Binder design against a MerR family transcriptional regulator

The target is a MerR family transcriptional regulator from Kribbella.

Target sequence: MFGIDELAGRFGLATHVLRHWEDQGLLTPAARVGGQRRYDESHVARVVMIQRAKAAGLSLEQIRRMFEAPGGPERRRILAEQDAALDEQIREAHESKRLIEHALTCDQPDFTECPAFHQLISALSPRTG

Starting minibinder sequence: RRRRRERLEELAEEFRLVVEYFAKNAAYDDDGGGGESAEDAAELFFFFFFLFIDEFERIWNAR

Folding the sequences together gives this model.
């Protein structure tokens, strides 16, 4: 058993991060001794799993749901949510790249006068049919 | 430059910790021959196994 400082230090985390994860239901100490949180090796594995899931883009809430899910159908729903969210982020990033690329290739003093800029603005308009 | 080998070794240690976690939980859940609990643990383990494989590949390709 070890304290919050040792667990956080092992992962280069601030101790408030581990307290926040506890508040979110992601990490439960093995015990409290004199008001101090005590952890064991299962908590080391839990931190590893949380960090890996965060690196995959899951929110803390989604990670909690992955652990608490009653079965595979709910876990698949969580992953489908993240898959759709990632698709939207990719779409938005591509749109931002096109805007920046237009601005970088325009040789006009005022890039709003470039024909490519007008085409881009037309493409960004809300769907009107 | 020791970095790739040491990072792979560290990742392998993390993976062992996760494997032990699931092995202990599977043993505790197998008190009635429960099919759904075993399938649930396997699916969650597979999710994390996949994340580890992805990270191993990223470290390997970091040239």
């Amino acid at each position: 058993m070890f304290g919050i400082d040792e667990l956080a230090g092992r992962f280069g985390l601030a101790t408030h991060v581990l307290r926040h994860w506890e508040d979110q239901g992601l990490l439960t100490p093995a015990a409290r001794v004199g008001g101090q949180r005590r952890y064991d090796e299962s908590h080391v594995a839990r931190v590893v799993m949380i960090q890996r899931a965060k690196a995959a883009g899951l929110s803390l809430e989604q990670i909690r749901r992955m652990f608490e899910a009653p079965g595979g159908p709910e876990r698949r729903r969580i992953l489908a949510e993240q898959d759709a969210a990632l698709d939207e982020q990719i779409r938005e990033a591509h749109e931002s790249k096109r805007l920046i690329e237009h601005a970088l290739t325009c040789d006009q003093p005022d890039f709003t006068e470039c024909p490519a800029f007008h085409q881009l603005i037309s493409a960004l308009s809300p769907r009107t049919g | 430059r020791r970095r790739r080998r040491e990072r792979l070794e560290e990742l392998a240690e993390e993976f062992r910790l996760v494997v032990e976690y699931f092995a202990k939980n599977a043993a505790y859940d197998d008190d009635g021959g429960g099919g759904e609990s075993a399938e649930d643990a396997a699916e969650l383990f597979f999710f994390f196994f996949f994340l580890f494989i992805d990270e191993f590949e990223r470290i390997w390709n970091a040239r």

All structures and binding outcomes here are computed predictions, with no experimental measurements behind them.

Design 1 makes D40E+L44A in the second helix of the starting binder, which is the initial reference. Binder Asp40 rests against target Gly71 and Arg75, with hydrogen bonds to Arg75 and the Gly72 backbone, while binder Leu44 touches target Met66, Phe67 and Arg75. Predicted affinity decreases sharply. No reliable binding pose emerges. Alanine may leave a hydrophobic gap, and the longer glutamate may fit the target loop poorly, but the effects cannot be separated.

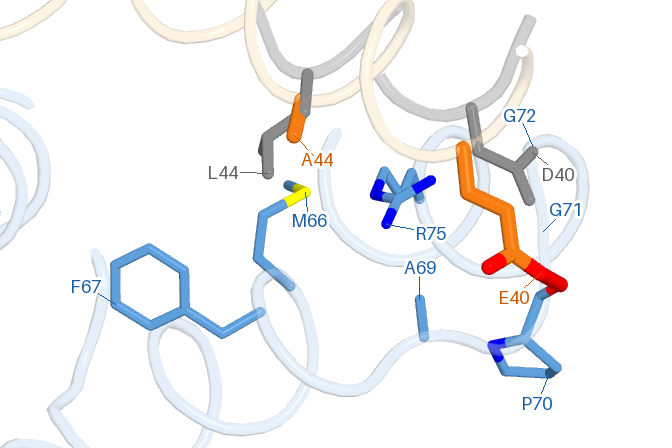
D40E+L44A near target Met66, Phe67, Gly72 and Arg75, with old side chains gray, new ones orange and target residues blue. Each close-up shows one of several predicted models, with close polar atoms joined by dashes; a bond that most other predictions lack is treated as absent in the text.

Design 2 tries L11D+E43W. Leu11, in the binder's first helix, only grazes target Arg52, and Glu43, in the second, forms a salt bridge with target Arg76. The pair is computed to be strongly unfavorable, and the binder's placement becomes uncertain. Tryptophan cannot keep the salt bridge and aspartate is a poor helix former, so either change could be responsible.

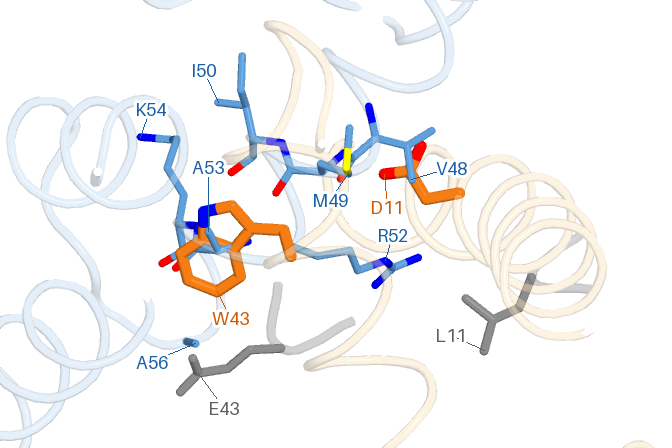
L11D+E43W laid onto the reference pose, with target residues including Val48, Met49 and Arg52.

Design 3 makes D40N alone, replacing the binder aspartate that meets target Gly71, Gly72 and Arg75. Predicted affinity increases, and this design becomes the reference. Binder Asn40 hydrogen-bonds to target Arg75 and to the backbone of target Ala69. Asparagine has about the reach of aspartate but can also donate a hydrogen bond from its side chain, which probably suits a loop with exposed backbone carbonyls.

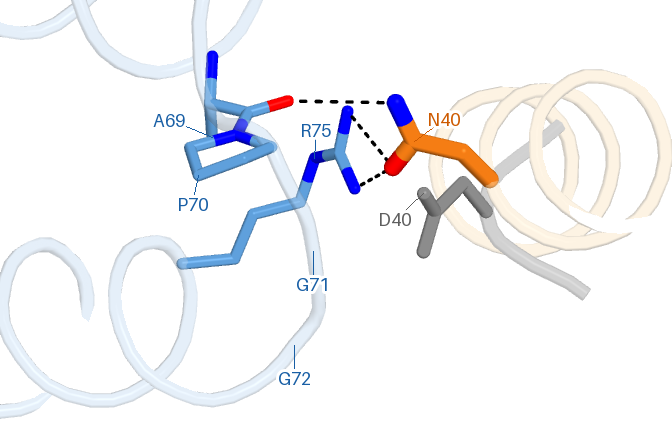
D40N beside target Ala69, Pro70, Gly71, Gly72 and Arg75.

Design 4 applies L44D+F48L to the second helix. Binder Leu44 lies against target Met66, Phe67 and Arg75, and binder Phe48 against target Met49 and Phe67. The result is a large decrease in predicted affinity, with no dependable model of the complex. Burying a charge against nonpolar side chains is a likely cost, although shrinking the phenylalanine may also contribute.

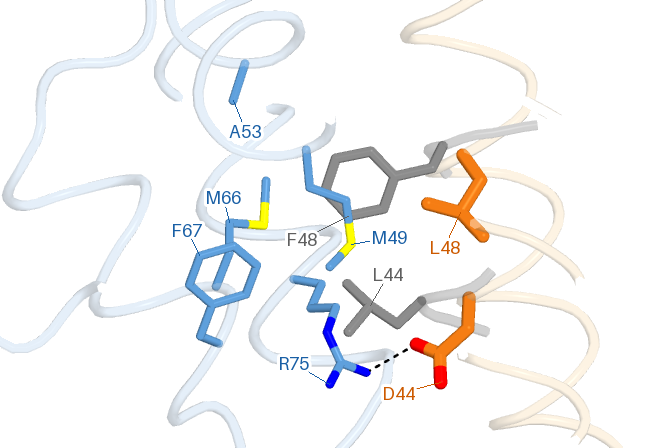
L44D+F48L with target Met49, Met66, Phe67 and Arg75.

Design 5, L11G, removes the binder side chain that lightly brushes target Arg52. This is computed to be highly unfavorable, and the binder has no well-defined position on the target. So faint a contact does not explain the loss. Glycine may destabilize the first helix, as aspartate at this position could have done in design 2.

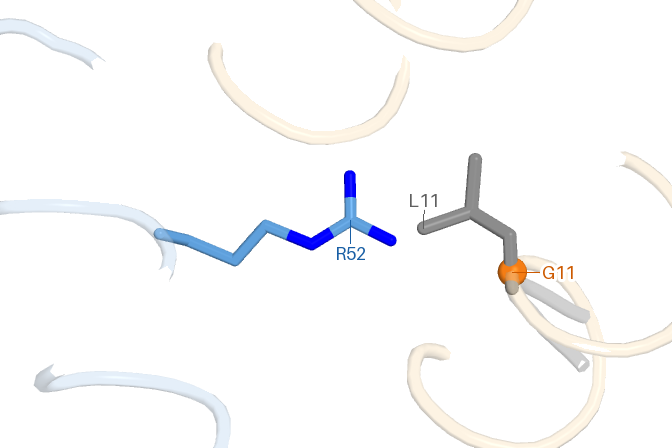
L11G opposite target Arg52.

Design 6 combines E43D+F52N. In the current reference, binder Glu43 forms a salt bridge with target Arg75 and a hydrogen bond to the target's Gly72 backbone, while binder Phe52 covers target Val48 and Arg52. Predicted affinity falls steeply, and the new contacts cannot be assigned. Aspartate keeps the charge with less reach, whereas asparagine gives up a broad nonpolar face. The latter is chemically more drastic, but this pair does not isolate it.

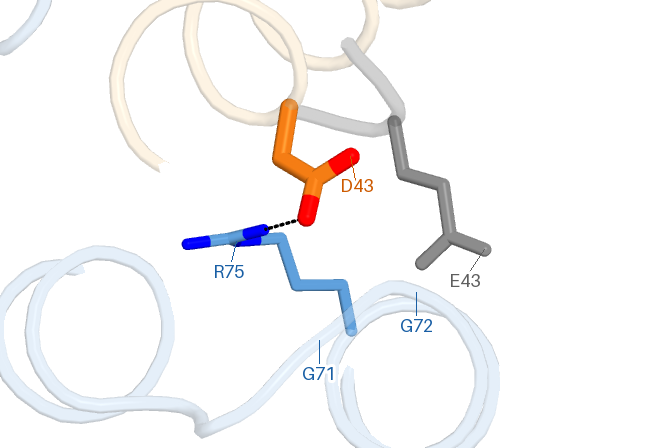
E43D near target Gly71, Gly72 and Arg75.

Design 7 makes N40T, replacing the binder asparagine that hydrogen-bonds to target Arg75 and the Ala69 backbone. The change is computed to be unfavorable, so Asn40 stays. Binder Thr40 bonds instead to the backbone of target Pro70 and merely rests against Arg75. Its shorter, branched side chain probably cannot span the partners that the amide reaches.

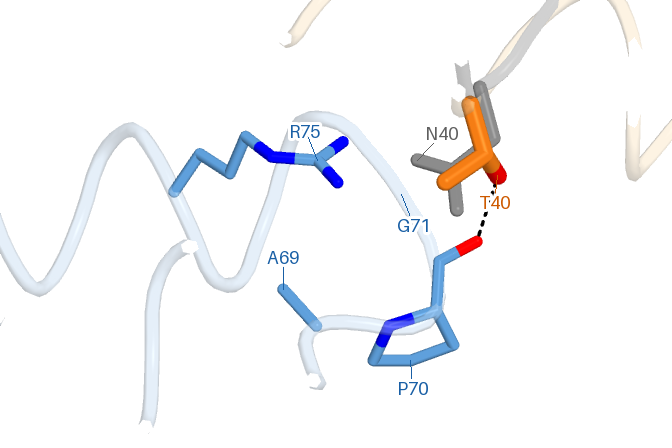
N40T alongside target Ala69, Pro70, Gly71 and Arg75.

Design 8 introduces V18W in the first helix, where binder Val18 nestles against target Val48 and Met49. Predicted affinity decreases greatly. No convincing bound arrangement is found, which suggests that the chains approach too closely here to admit an indole ring.

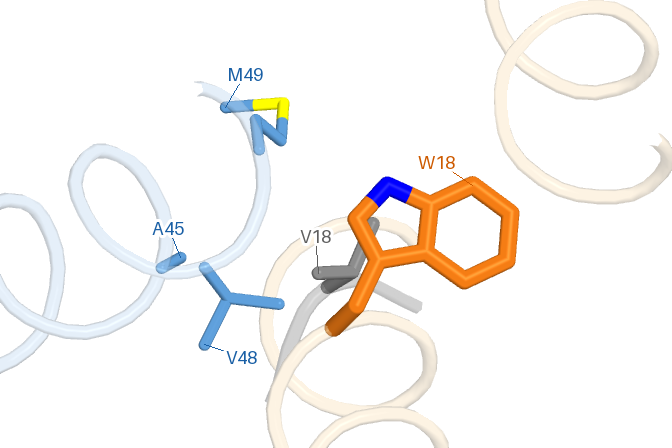
V18W facing target Ala45, Val48 and Met49.

Design 9 is Y21H+L51M. Binder Tyr21 lies across target Ser42, Ala45 and Met49, and binder Leu51 touches target Arg52. Together the changes are computed to be strongly unfavorable. Binder His21 retains only target Ala45, while binder Met51 still reaches Arg52. Elsewhere, binder Leu44 loses target Met66 and binder Phe52 loses target Val48. The smaller, more polar ring may loosen the fit across the interface, though the methionine could share responsibility.

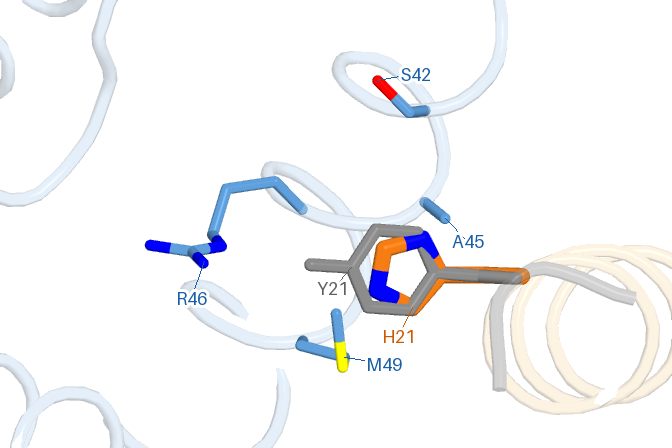
Y21H with target Ser42, Ala45, Arg46 and Met49.

Design 10 enlarges two first-helix residues through L17W+F22W. Binder Leu17 has only glancing contact with target Arg10, Glu41, Val44 and Ala45, and binder Phe22 leans on target Met49. A large drop in predicted affinity follows, and the pose is unresolved. One or both tryptophans may be too bulky to let this helix lie flat against the target.

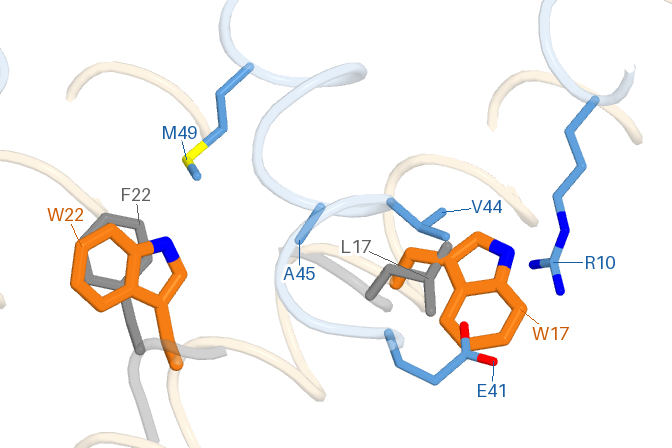
L17W+F22W among target Arg10, Glu41, Val44, Ala45 and Met49.

Design 11 makes F47L in the second helix, where binder Phe47 contacts target Met66 and Leu79. Predicted affinity decreases markedly. Binder Leu47 touches the same target residues, so the contacts alone do not explain the result. Leucine may fill the space between them less completely than an aromatic ring does.

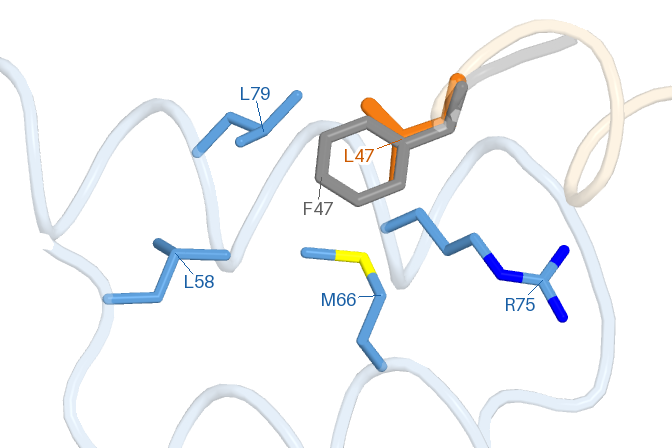
F47L near target Leu58, Met66, Arg75 and Leu79.

Design 12 tries F47W at that same binder position, beside target Met66 and Leu79. Predicted affinity is essentially unchanged, and the reference keeps Phe47. Binder Trp47 preserves those contacts and extends to target Ala53 and Leu58. The site appears to accept a larger aromatic ring, but touching more of the target brings no clear benefit.

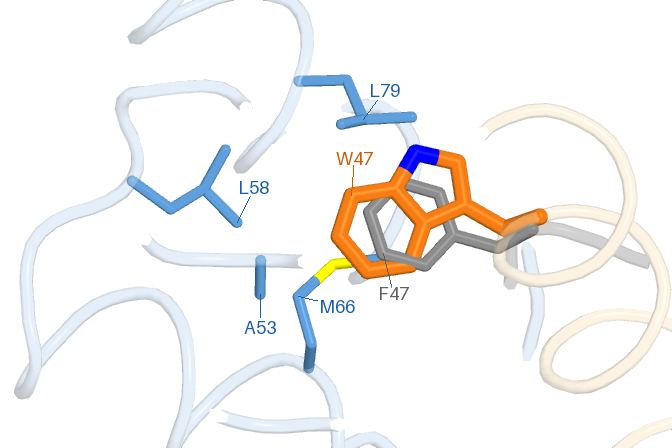
F47W with target Ala53, Leu58, Met66 and Leu79.

Design 13 makes N40D+L44A. Binder Asn40 hydrogen-bonds to target Ala69 and Arg75, and binder Leu44 sits among target Met66, Phe67 and Arg75. The combination is computed to be very unfavorable and gives no trustworthy pose. It undoes the favorable change of design 3, and trimming the leucine probably adds a loss of hydrophobic contact, as suspected in design 1.

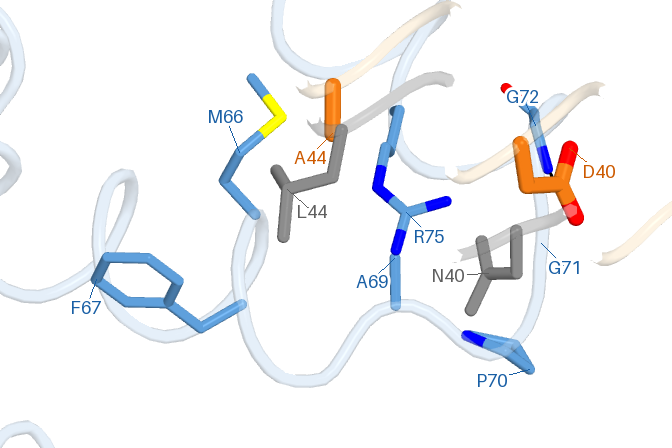
N40D+L44A beside target Met66, Phe67, Ala69 and Arg75.

Design 14 tests F22Y+L44W. Binder Phe22 meets target Met49, while binder Leu44 meets target Met66, Phe67 and Arg75. Predicted affinity is far lower, and the bound geometry is uncertain. The added hydroxyl may lack a polar partner, or tryptophan may overcrowd the space that leucine occupies.

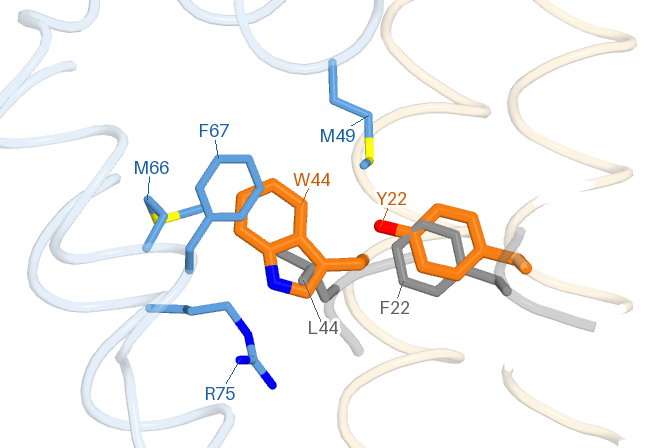
F22Y+L44W against target Met49, Met66, Phe67 and Arg75.

Design 15 pairs E43D+F48M. Binder Glu43 engages target Arg75 and the Gly72 backbone, and binder Phe48 touches target Met49 and Phe67. The pair is computed to be favorable, and both changes join D40N in the reference. Binder Asp43 keeps the Arg75 salt bridge without the backbone bond, while binder Met48 contacts target Met49, Arg52 and Met66. Nearby, binder Phe47 gains target Arg75, binder Leu51 gains target Ala53, and binder Leu44 loses target Phe67. Flexible methionine may let the second helix settle differently, though neither change is isolated. That Asp43 is tolerated here points toward F52N as the likelier problem in design 6.

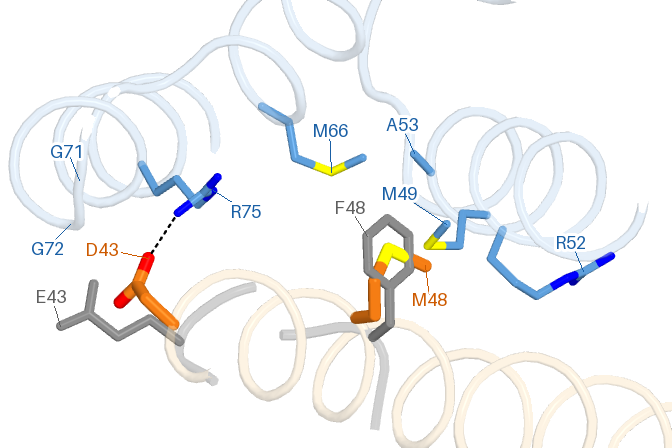
E43D+F48M with target Met49, Arg52, Met66, Gly72 and Arg75.

Design 16 makes R1N+L44F. Arg1, at the binder's N-terminus, has no persistent target contact, and binder Leu44 now touches target Met66 and Arg75. Predicted affinity decreases sharply, leaving no credible docking arrangement. Crowding by phenylalanine is the more plausible cause, since only that change lies in the interface, but an effect of R1N is not excluded.

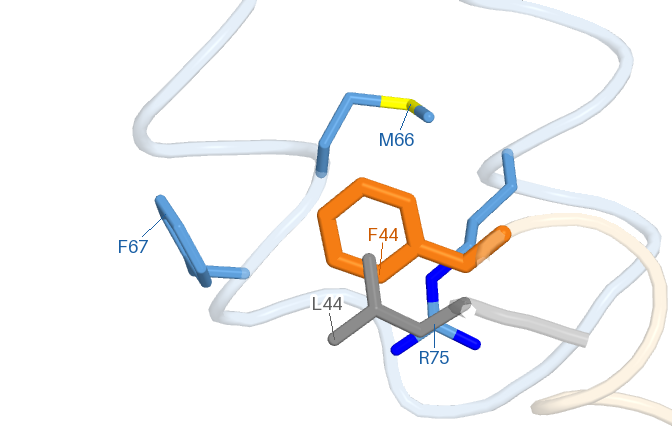
L44F beside target Met66, Phe67 and Arg75.

Design 17 alters adjacent residues with F47I+M48Q. Binder Phe47 is surrounded by target Leu58, Met66, Arg75, Ile78 and Leu79, and binder Met48 reaches target Met49, Arg52 and Met66. The computed effect is strongly unfavorable, and the binder cannot be placed reliably. Losing the ring probably hurts, as it does with F47L, and glutamine may add the cost of a polar amide in largely nonpolar surroundings.

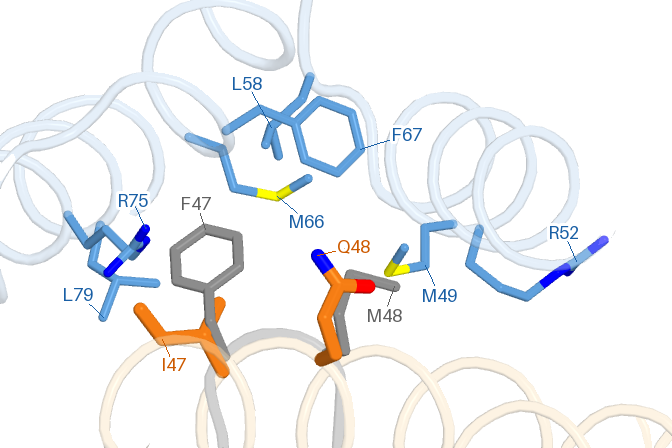
F47I+M48Q laid onto the reference pose, with target Met49, Arg52, Leu58, Met66 and Leu79.

Design 18 makes L17I+N25K in the first helix. Binder Leu17 only skims target Val44 and Ala45, and binder Asn25 has no lasting contact with the target. Predicted affinity increases, and both changes are carried into the reference. Binder Ile17 fits against target Val44, Ala45 and Val48, while binder Lys25 still has no regular partner. Branching close to the backbone may suit this patch of small nonpolar residues, although lysine could help through helix stability or overall charge.

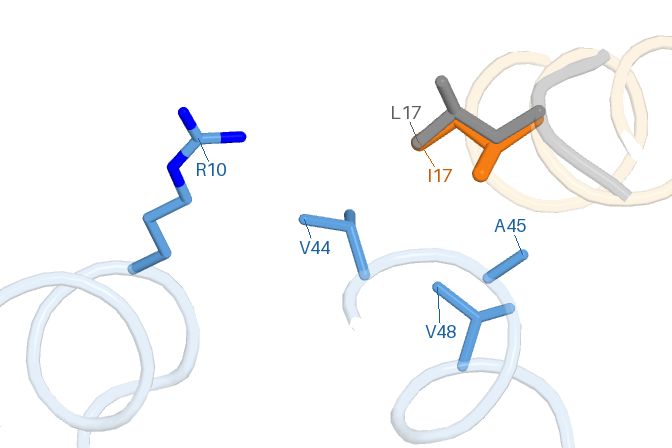
L17I near target Arg10, Val44, Ala45 and Val48.

Design 19 tries F22L+E55Y. Binder Phe22 contacts target Met49, and binder Glu55 lies along target Arg52 and forms a salt bridge with it. The changes are computed to be highly unfavorable, with no settled pose. Tyrosine cannot replace the charge pairing, and leucine may cover the methionine less well, so either loss could matter.

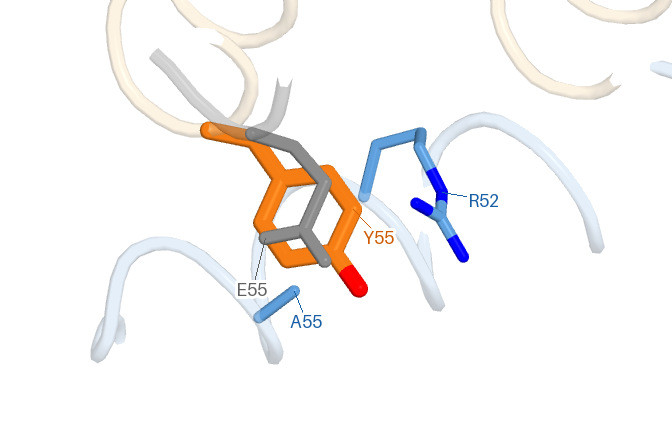
E55Y beside target Arg52 and Ala55.

The best design overall is design 18, which carries L17I+N25K+D40N+E43D+F48M. Its predicted affinity is far above that of the starting binder, and its interface is modelled with confidence.

Final sequence: RRRRRERLEELAEEFRIVVEYFAKKAAYDDDGGGGESAENAADLFFFMFFLFIDEFERIWNAR

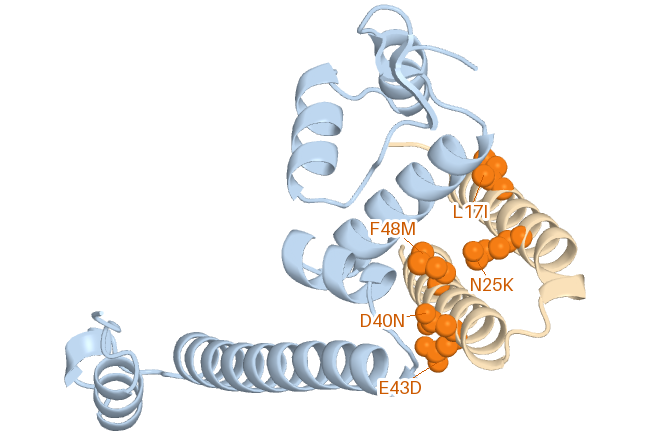
The final complex, with the target pale blue, the binder pale orange and side chains that differ from the start as orange spheres.

The predictions favor a binder with two helices that present a closely fitted hydrophobic face, bordered by polar groups. On the first helix, compact branched side chains at Ile17 and Val18 suit the target patch of Val44, Ala45, Val48 and Met49, while the binder's aromatic Tyr21 and Phe22 both cover Met49. On the second, Leu44 and the flexible Met48 meet target Met66. Binder position 47 appears to need an aromatic ring near target Leu58, Met66 and Leu79, with phenylalanine and tryptophan about equal. Binder Leu51 and Phe52 extend the nonpolar face to target Ala53 and Arg52.

At the edges, the predictions favor asparagine over aspartate or threonine at binder position 40, where it links the target's Ala69 backbone and Arg75. The best model also matches target arginines with acidic binder residues: Asp43 with Arg75 and Arg76, and Glu14 and Glu55 with Arg52. The separate worth of those salt bridges is untested.

The clearest changes to avoid, each computed to be strongly unfavorable alone, are glycine at binder position 11 despite that leucine's modest contact, tryptophan at 18 and leucine at 47. Every replacement tried for binder Tyr21, Phe22, Leu44, Leu51, Phe52 or Glu55 also comes with much lower predicted affinity, but always alongside another change. Among these, the case for keeping Leu44 is strongest, since designs with smaller, charged and bulkier residues there are all predicted to bind much less well.